# Tuning a nanobody against a Geomicrobium nucleotidyl transferase domain protein

The target was a polymerase nucleotidyl transferase domain-containing protein from Geomicrobium sp. JCM 19037.

Target sequence: METLMEVAKAIADTYDTHLPYAELLLVGGSVARGRADEDSDLELNVLWKNPPSDDDRLKPIGVHKGTLLEFYPFEENEWSESYEINGLKIEMSHYLTEYAMQTIEDVLVQYDPAIDKQWLISSIQDGIALGNEEWFHHLQQRVMCYPEVEKRDDRPF

Starting nanobody: QVQLQESGGGLVQAGGSLRLSCAASGSISKFYMIGWYRQAPGKEREFVAGILIYDVTAYADSVKGRFTISRDNAKNTVYLQMNSLKPEDTAVYYCAVILNRKRAFGFRNADAYDYWGQGTQVTVSS

Here is the predicted structure of the unmutated complex.
Amino acid sequence: METLMEVAKAIADTYDTHLPYAELLLVGGSVARGRADEDSDLELNVLWKNPPSDDDRLKPIGVHKGTLLEFYPFEENEWSESYEINGLKIEMSHYLTEYAMQTIEDVLVQYDPAIDKQWLISSIQDGIALGNEEWFHHLQQRVMCYPEVEKRDDRPF
Amino acid sequence: QVQLQESGGGLVQAGGSLRLSCAASGSISKFYMIGWYRQAPGKEREFVAGILIYDVTAYADSVKGRFTISRDNAKNTVYLQMNSLKPEDTAVYYCAVILNRKRAFGFRNADAYDYWGQGTQVTVSS
Repeated sequence: METLMEVAKAIADTYDTHLPYAELLLVGGSVARGRADEDSDLELNVLWKNPPSDDDRLKPIGVHKGTLLEFYPFEENEWSESYEINGLKIEMSHYLTEYAMQTIEDVLVQYDPAIDKQWLISSIQDGIALGNEEWFHHLQQRVMCYPEVEKRDDRPF
Repeated sequence: QVQLQESGGGLVQAGGSLRLSCAASGSISKFYMIGWYRQAPGKEREFVAGILIYDVTAYADSVKGRFTISRDNAKNTVYLQMNSLKPEDTAVYYCAVILNRKRAFGFRNADAYDYWGQGTQVTVSS
């Protein structure tokens, strides 16, 4: 039996081997928060120095003999796809590193209240990096100094 | 121009199996995607299964776990192994190709395909 983190590491190795513009792979979602169970999806995020091509996004799926479920173009600052490996669903999101860094600036320095930017900050706060851990740790420390603001219908500021 | 010829259709009892073949006139290793659609009487064509570059596969939810797509590049042939057939699988099955993809998306959209075969009938009796 292979754990979700073991699968994530195998995918990260594929990115390290074949995709030089992929700078960081983060594990997110229930796995990163320590709440995953056997039915959980594996949520992964990749930061790129340059825009990924369709080939870049499809190649790891092929290496792992995956079955594609959904494949979306660049939209709202994100590329995304989902696929299965041996019945495990993988949800992959791709962002430019520049976009992620600009989002951190917008929120932490410019006090931009946009909810999608707040969610990206939260994803960095909770994320587990596979590779480039020292660089990500420093980035994460910057973001962890930002007070967490949960946007719920029943919560005041 | 790419020509596609399906074969292997026929009549089968529910629970049975069939293997469809799609022979292509060009090298299938150069296609962005080759796959199968089906059309039942009175219904729209629907995606069944496909093989993309790097041997990435895709399946419709209704056939996942029962159907397996594969290819043999040396024979320029794509196969659809259909197991555990149900009467609902009765349709004309079409092979289709996307030669070159300029933008990522739409492989589940019939309008994205450049060439189509003439179809092969699959009939599943109860």

Every structure and binding effect described here was computed rather than measured.

## CDR2 and the target helix

The first candidate carried Y54G in the nanobody's CDR2 (numbering is sequential along each chain). It came out far behind the starting design in the prediction. Y54 had rested against D55, L58 and K59 on a target helix, and with glycine there the nanobody could not be placed reliably. Glycine has no side chain to cover that surface and also loosens the backbone, either of which could explain the loss. The starting design remained the baseline, the best design so far.

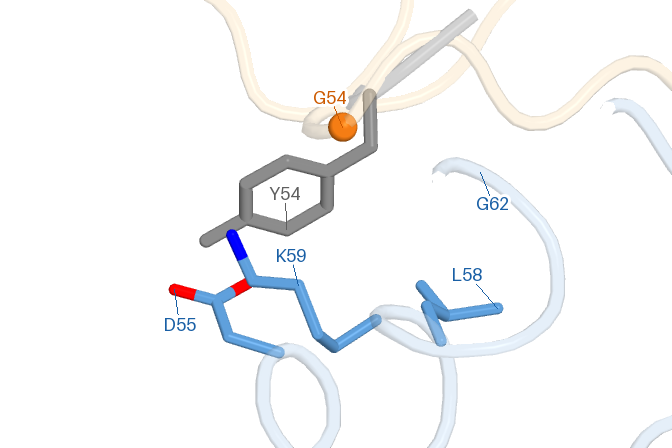
Y54G beside target D55, L58, K59 and G62, with the old side chain in gray, the new residue in orange and the target's residues in blue. Here and below, any dashes link polar atoms that lie close in one sampled model; the text follows the consensus of the predictions, so the two can differ.

Next, V56F in CDR2 was paired with R108V in CDR3, and the prediction put the candidate far behind the baseline. V56 had fitted against target L58 and I61, while R108 had hydrogen-bonded to the backbone of target L69. No dependable binding mode emerged afterward. Phenylalanine may have crowded the helix, and a valine side chain cannot donate a hydrogen bond, but the two effects could not be separated.

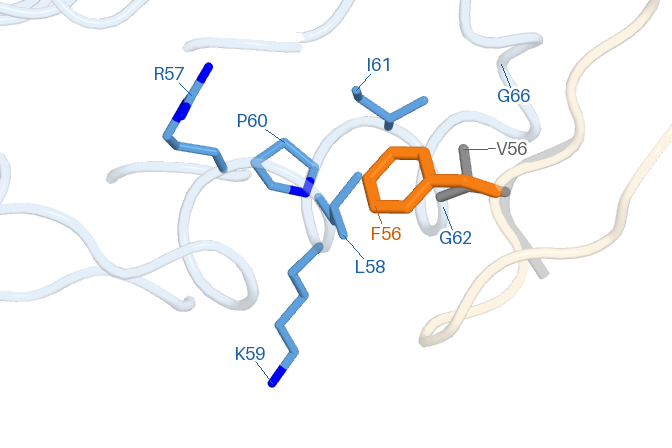
V56F laid onto the baseline's pose, near target L58, I61, G62 and G66.

## CDR3 on the strand, CDR1 beside the helix

With F105Y alone, in CDR3, the nanobody came out ahead in the prediction. Phenylalanine had touched target P73, and tyrosine kept that contact while also meeting F71 on the adjoining strand. In CDR1, the binder's Y32 gained a hydrogen bond to target D55. The swap preserved the ring and added only a hydroxyl, so the benefit may have come from a small change in how the loops sat. F105Y joined the baseline.

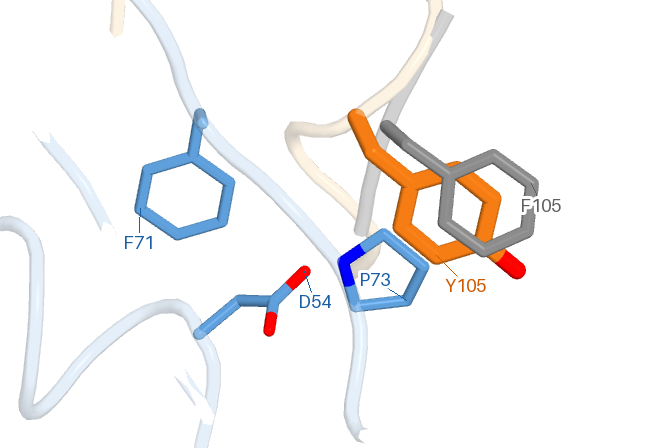
F105Y with target D54, F71 and P73.

A candidate combining Y32H in CDR1 with R108G in CDR3 fell far behind in the prediction. The swaps replaced the side chains bonded to target D55 and to the backbone of target L69, and the modelled complex became too uncertain to read. Both candidates lacking R108 had now fared badly, which suggested that the arginine mattered, although each carried a second swap.

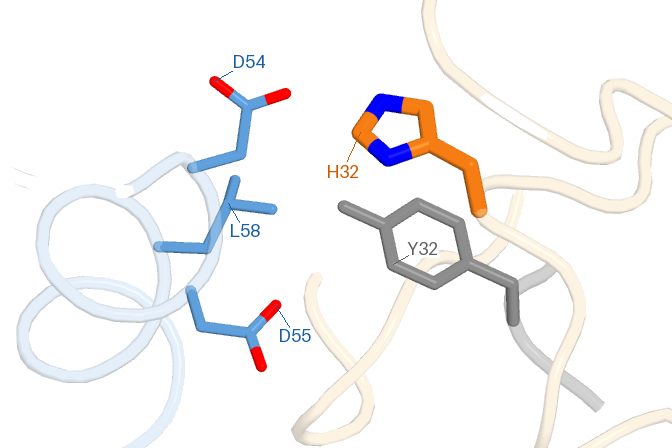
Y32H with target D54, D55 and L58.

The CDR3 swap F107A left the nanobody far behind the baseline in the prediction. F107 had lain against L68 on the target strand, whereas alanine made no lasting contact, probably because a methyl group was too short to reach the leucine. The binder's Y32 also lost its hydrogen bond to target D55. A new salt bridge from binder R101 to that aspartate did not make up the difference.

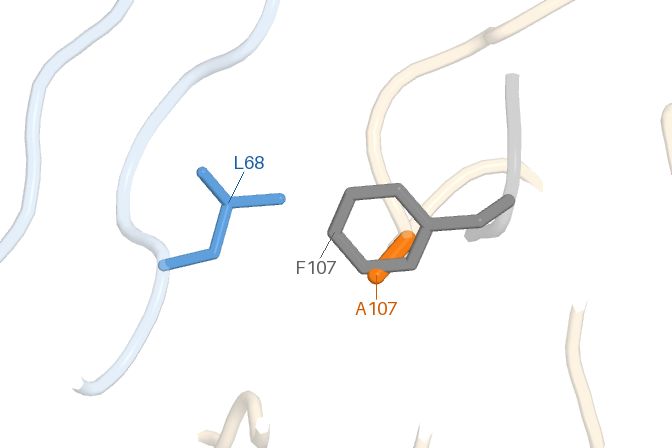
F107A with target L68.

Y32F in CDR1 and I53L in CDR2 together came out about level in the prediction, and neither was kept. Lacking the hydroxyl, F32 gave up the hydrogen bond to target D55 and leaned on target L58. I53 had contacted both of those residues, but L53 only grazed D55. The new hydrophobic contact may have offset the losses, or the lost contacts may have been worth little.

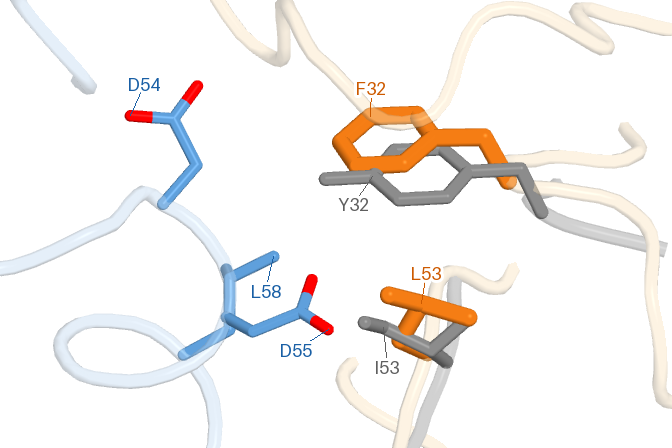
Y32F and I53L with target D54, D55 and L58.

## Across the helix and strand

The next candidate joined Y54F in CDR2 to A104L in CDR3, and it moved ahead in the prediction. F54 covered target D55, L58 and K59 just as tyrosine had, suggesting that the ring was the useful part. In the baseline, A104 had touched target L58 and F71 and made a backbone hydrogen bond to target D54. L104 kept only the F71 contact.

The added contacts lay elsewhere: binder Y105 gained a hydrogen bond to target D54 and a contact with target Y72, and binder Y32 settled against target L58. Leucine may have nudged its neighbor into a better position, but neither swap could be credited alone. Both entered the baseline.

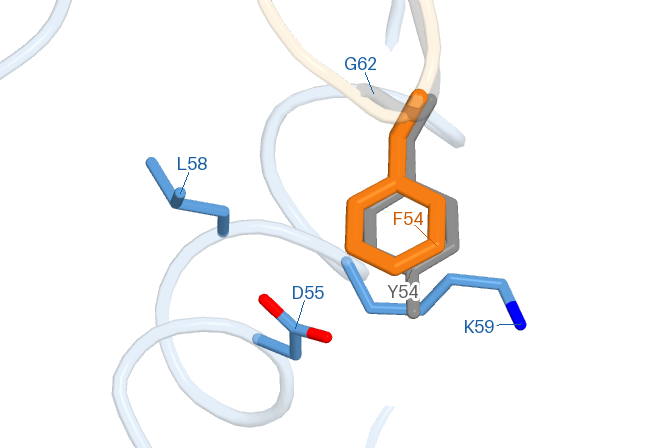
Y54F with target D55, L58, K59 and G62.

Y59Q in CDR2, together with L104E in CDR3, landed far behind in the prediction. Y59 had rested on target T67, which glutamine scarcely reached. L104 had rested on target F71, and glutamate found no steady partner, plausibly because a carboxylate suits an aromatic face poorly. Hydrogen bonds from binder Y32, T57 and Y105 to target D55, T67 and D54, respectively, also disappeared. Binder R101 formed a salt bridge with target D54 without rescuing the candidate.

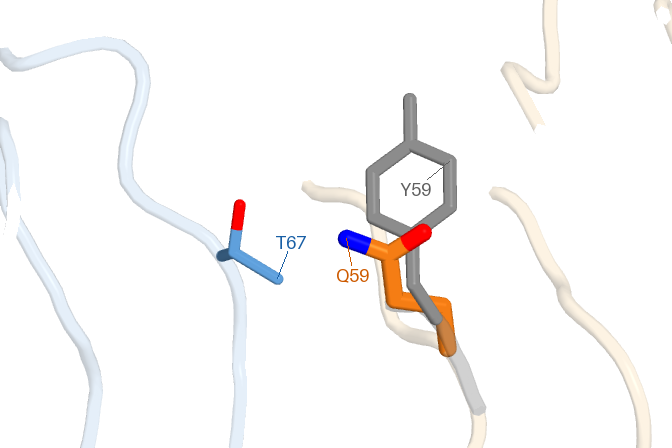
Y59Q with target T67.

When L52F and F54G were made together in CDR2, the candidate trailed far behind in the prediction. L52 had touched target L58, and F54 had spanned target D55, L58 and K59. The altered nanobody had no trustworthy placement. Losing the ring at position 54 was probably enough to explain this, given Y54G, so little could be learned about L52F.

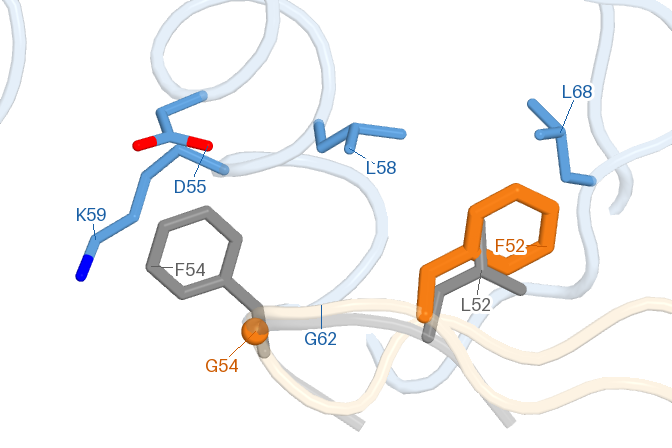
F54G and L52F with target D55, L58, K59, G62 and L68.

Another CDR2 pair, V56H and A58N, came out far behind the baseline in the prediction. V56 had contacted target I61, while A58 had just brushed target T67 and L68. The new complex was too poorly defined to assign contacts. Both replacements were larger and more polar, and may have fitted badly beside the target's hydrophobic I61 and L68.

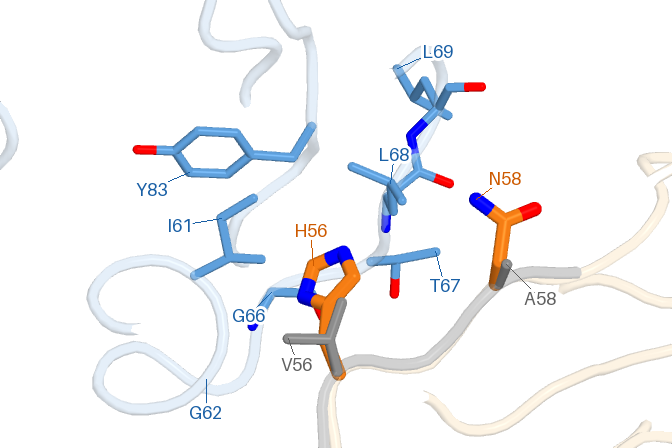
V56H and A58N laid onto the baseline's pose, near target I61, G66, T67 and L68.

## The edge of the strand

For T57E in CDR2 with L104Y in CDR3, the prediction placed the candidate far behind. T57 had hydrogen-bonded to target T67 and paired backbone to backbone with target L68, and L104 had met target F71. No convincing arrangement replaced these contacts. Threonine favors an extended backbone and holds its hydroxyl close to it, a geometry that glutamate would struggle to copy. The bulk of tyrosine at position 104 may also have contributed.

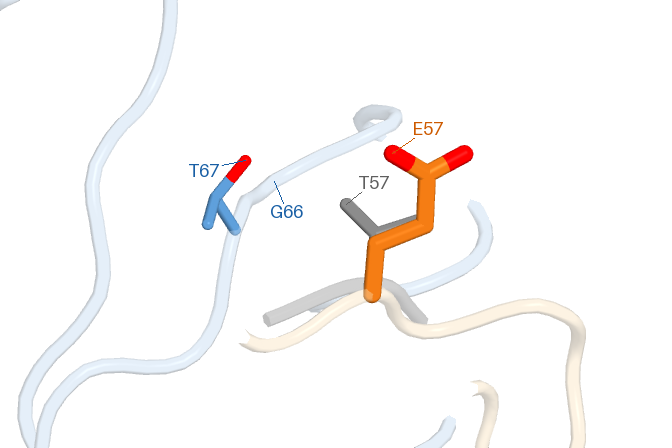
T57E with target G66 and T67.

L104V and R108Y, both in CDR3, finished far behind in the prediction. Valine still touched target F71, as leucine had. R108 had bonded to the backbone of target L68 and L69, whereas tyrosine reached only L69. This modest change did not fully explain so large a drop. Arginine's charge and flexible reach may have mattered, as may leucine's extra size.

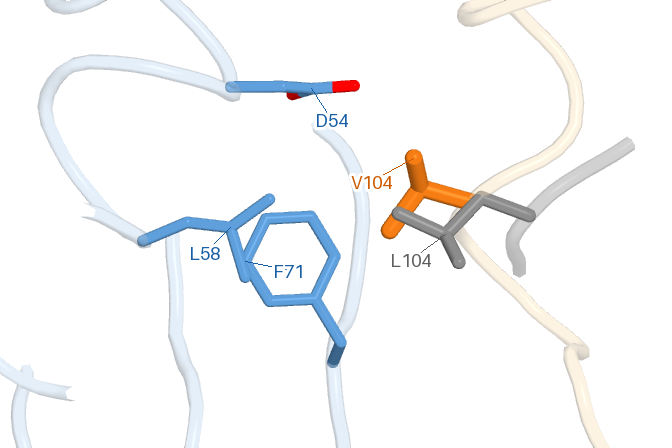
L104V with target D54, L58 and F71.

## The periphery and the helix face

K30S in CDR1 and N100D in CDR3 brought the nanobody out ahead in the prediction. Neither position held a steady contact with the target before or after, so the contacts did not explain the gain. The pair made the binder's net charge more negative and might have altered the loops' preferred shapes. Both swaps were carried into the baseline.

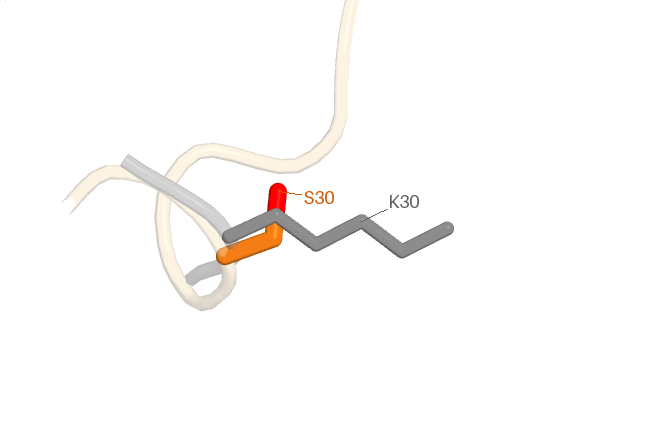
K30S, with no target residue close enough to be drawn.

The prediction for Y32I in CDR1 plus V56I in CDR2 was roughly even with the baseline, which stayed unchanged. I32 lost tyrosine's hydrogen bond to target D55 and its contact with target L58. Where V56 had touched only target I61, I56 also reached L58, G62 and L68. Binder Y105 added packing against target D54, and binder R108 added a bond to the backbone of target L68. Gains and losses may have cancelled out.

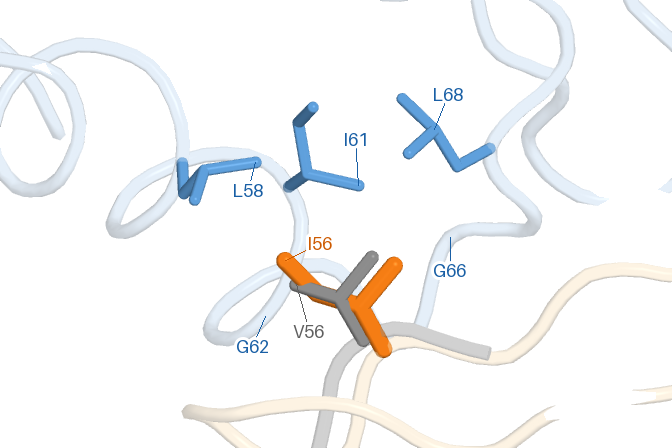
V56I with target L58, I61, G62, G66 and L68.

On its own, F54G in CDR2 dropped far behind the baseline in the prediction. The ring's contacts with target D55, L58 and K59 gave way to a faint touch on G62. Binder Y32 lost its hold on target D55 and L58, and binder T57 lost a backbone hydrogen bond with target G66. The ring therefore seemed both to cover the helix and to support the contacts around it.

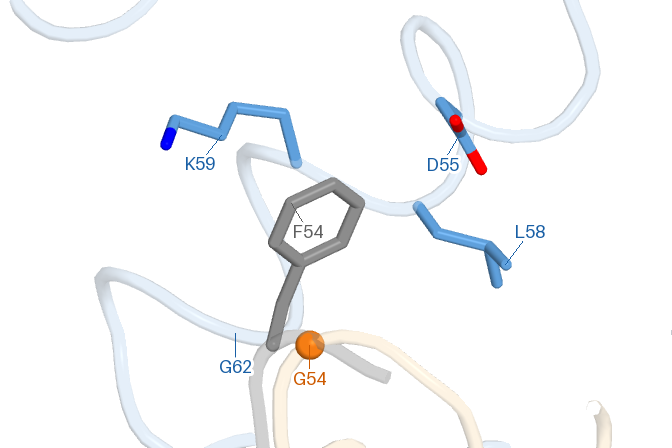
F54G with target D55, L58, K59 and G62.

## The whole interface

The best design carried K30S, Y54F, N100D, A104L and F105Y. It came out far ahead of the starting nanobody in the prediction, with a confidently modelled interface.

Final nanobody: QVQLQESGGGLVQAGGSLRLSCAASGSISSFYMIGWYRQAPGKEREFVAGILIFDVTAYADSVKGRFTISRDNAKNTVYLQMNSLKPEDTAVYYCAVILDRKRLYGFRNADAYDYWGQGTQVTVSS

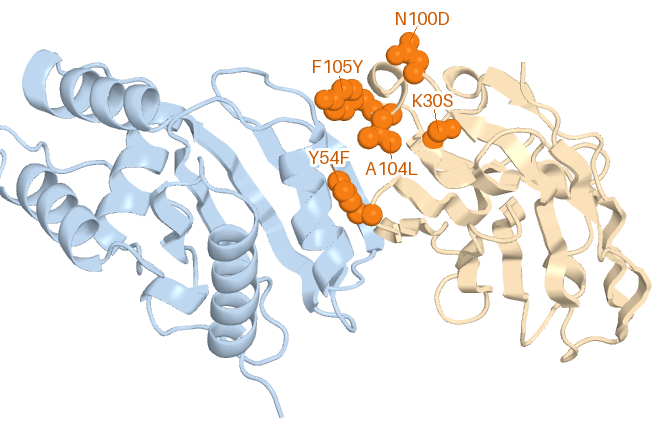
The final complex, with the target in pale blue, the binder in pale orange and the side chains that differ from the start as orange spheres.

On the target helix, the predictions favored an aromatic ring at binder position 54 over D55, L58 and K59, and a compact aliphatic residue at binder position 56 against I61. Along the target strand and its flanking loops, they favored keeping the binder's T57 for hydrogen bonds with G66, T67 and L68, its Y59 on T67, its F107 on L68 and its R108 at the backbone of L69. The target's F71 to P73 patch was best served by binder Y105 with L104 beside it. Single swaps supported the choices at binder positions 54, 105 and 107, while the others rested on pairs, as did the unexplained benefit of S30 and D100.

Binder Y32 and R101 both engaged target D55 in the final model, but Y32 was replaced in pairs that held level, and salt bridges from R101 never made up for lost packing. The predictions argued most clearly against stripping the binder's rings at 54 or 107. With less certainty, they also disfavored replacing R108, putting a ring at 56, or placing glutamate at 57 or 104.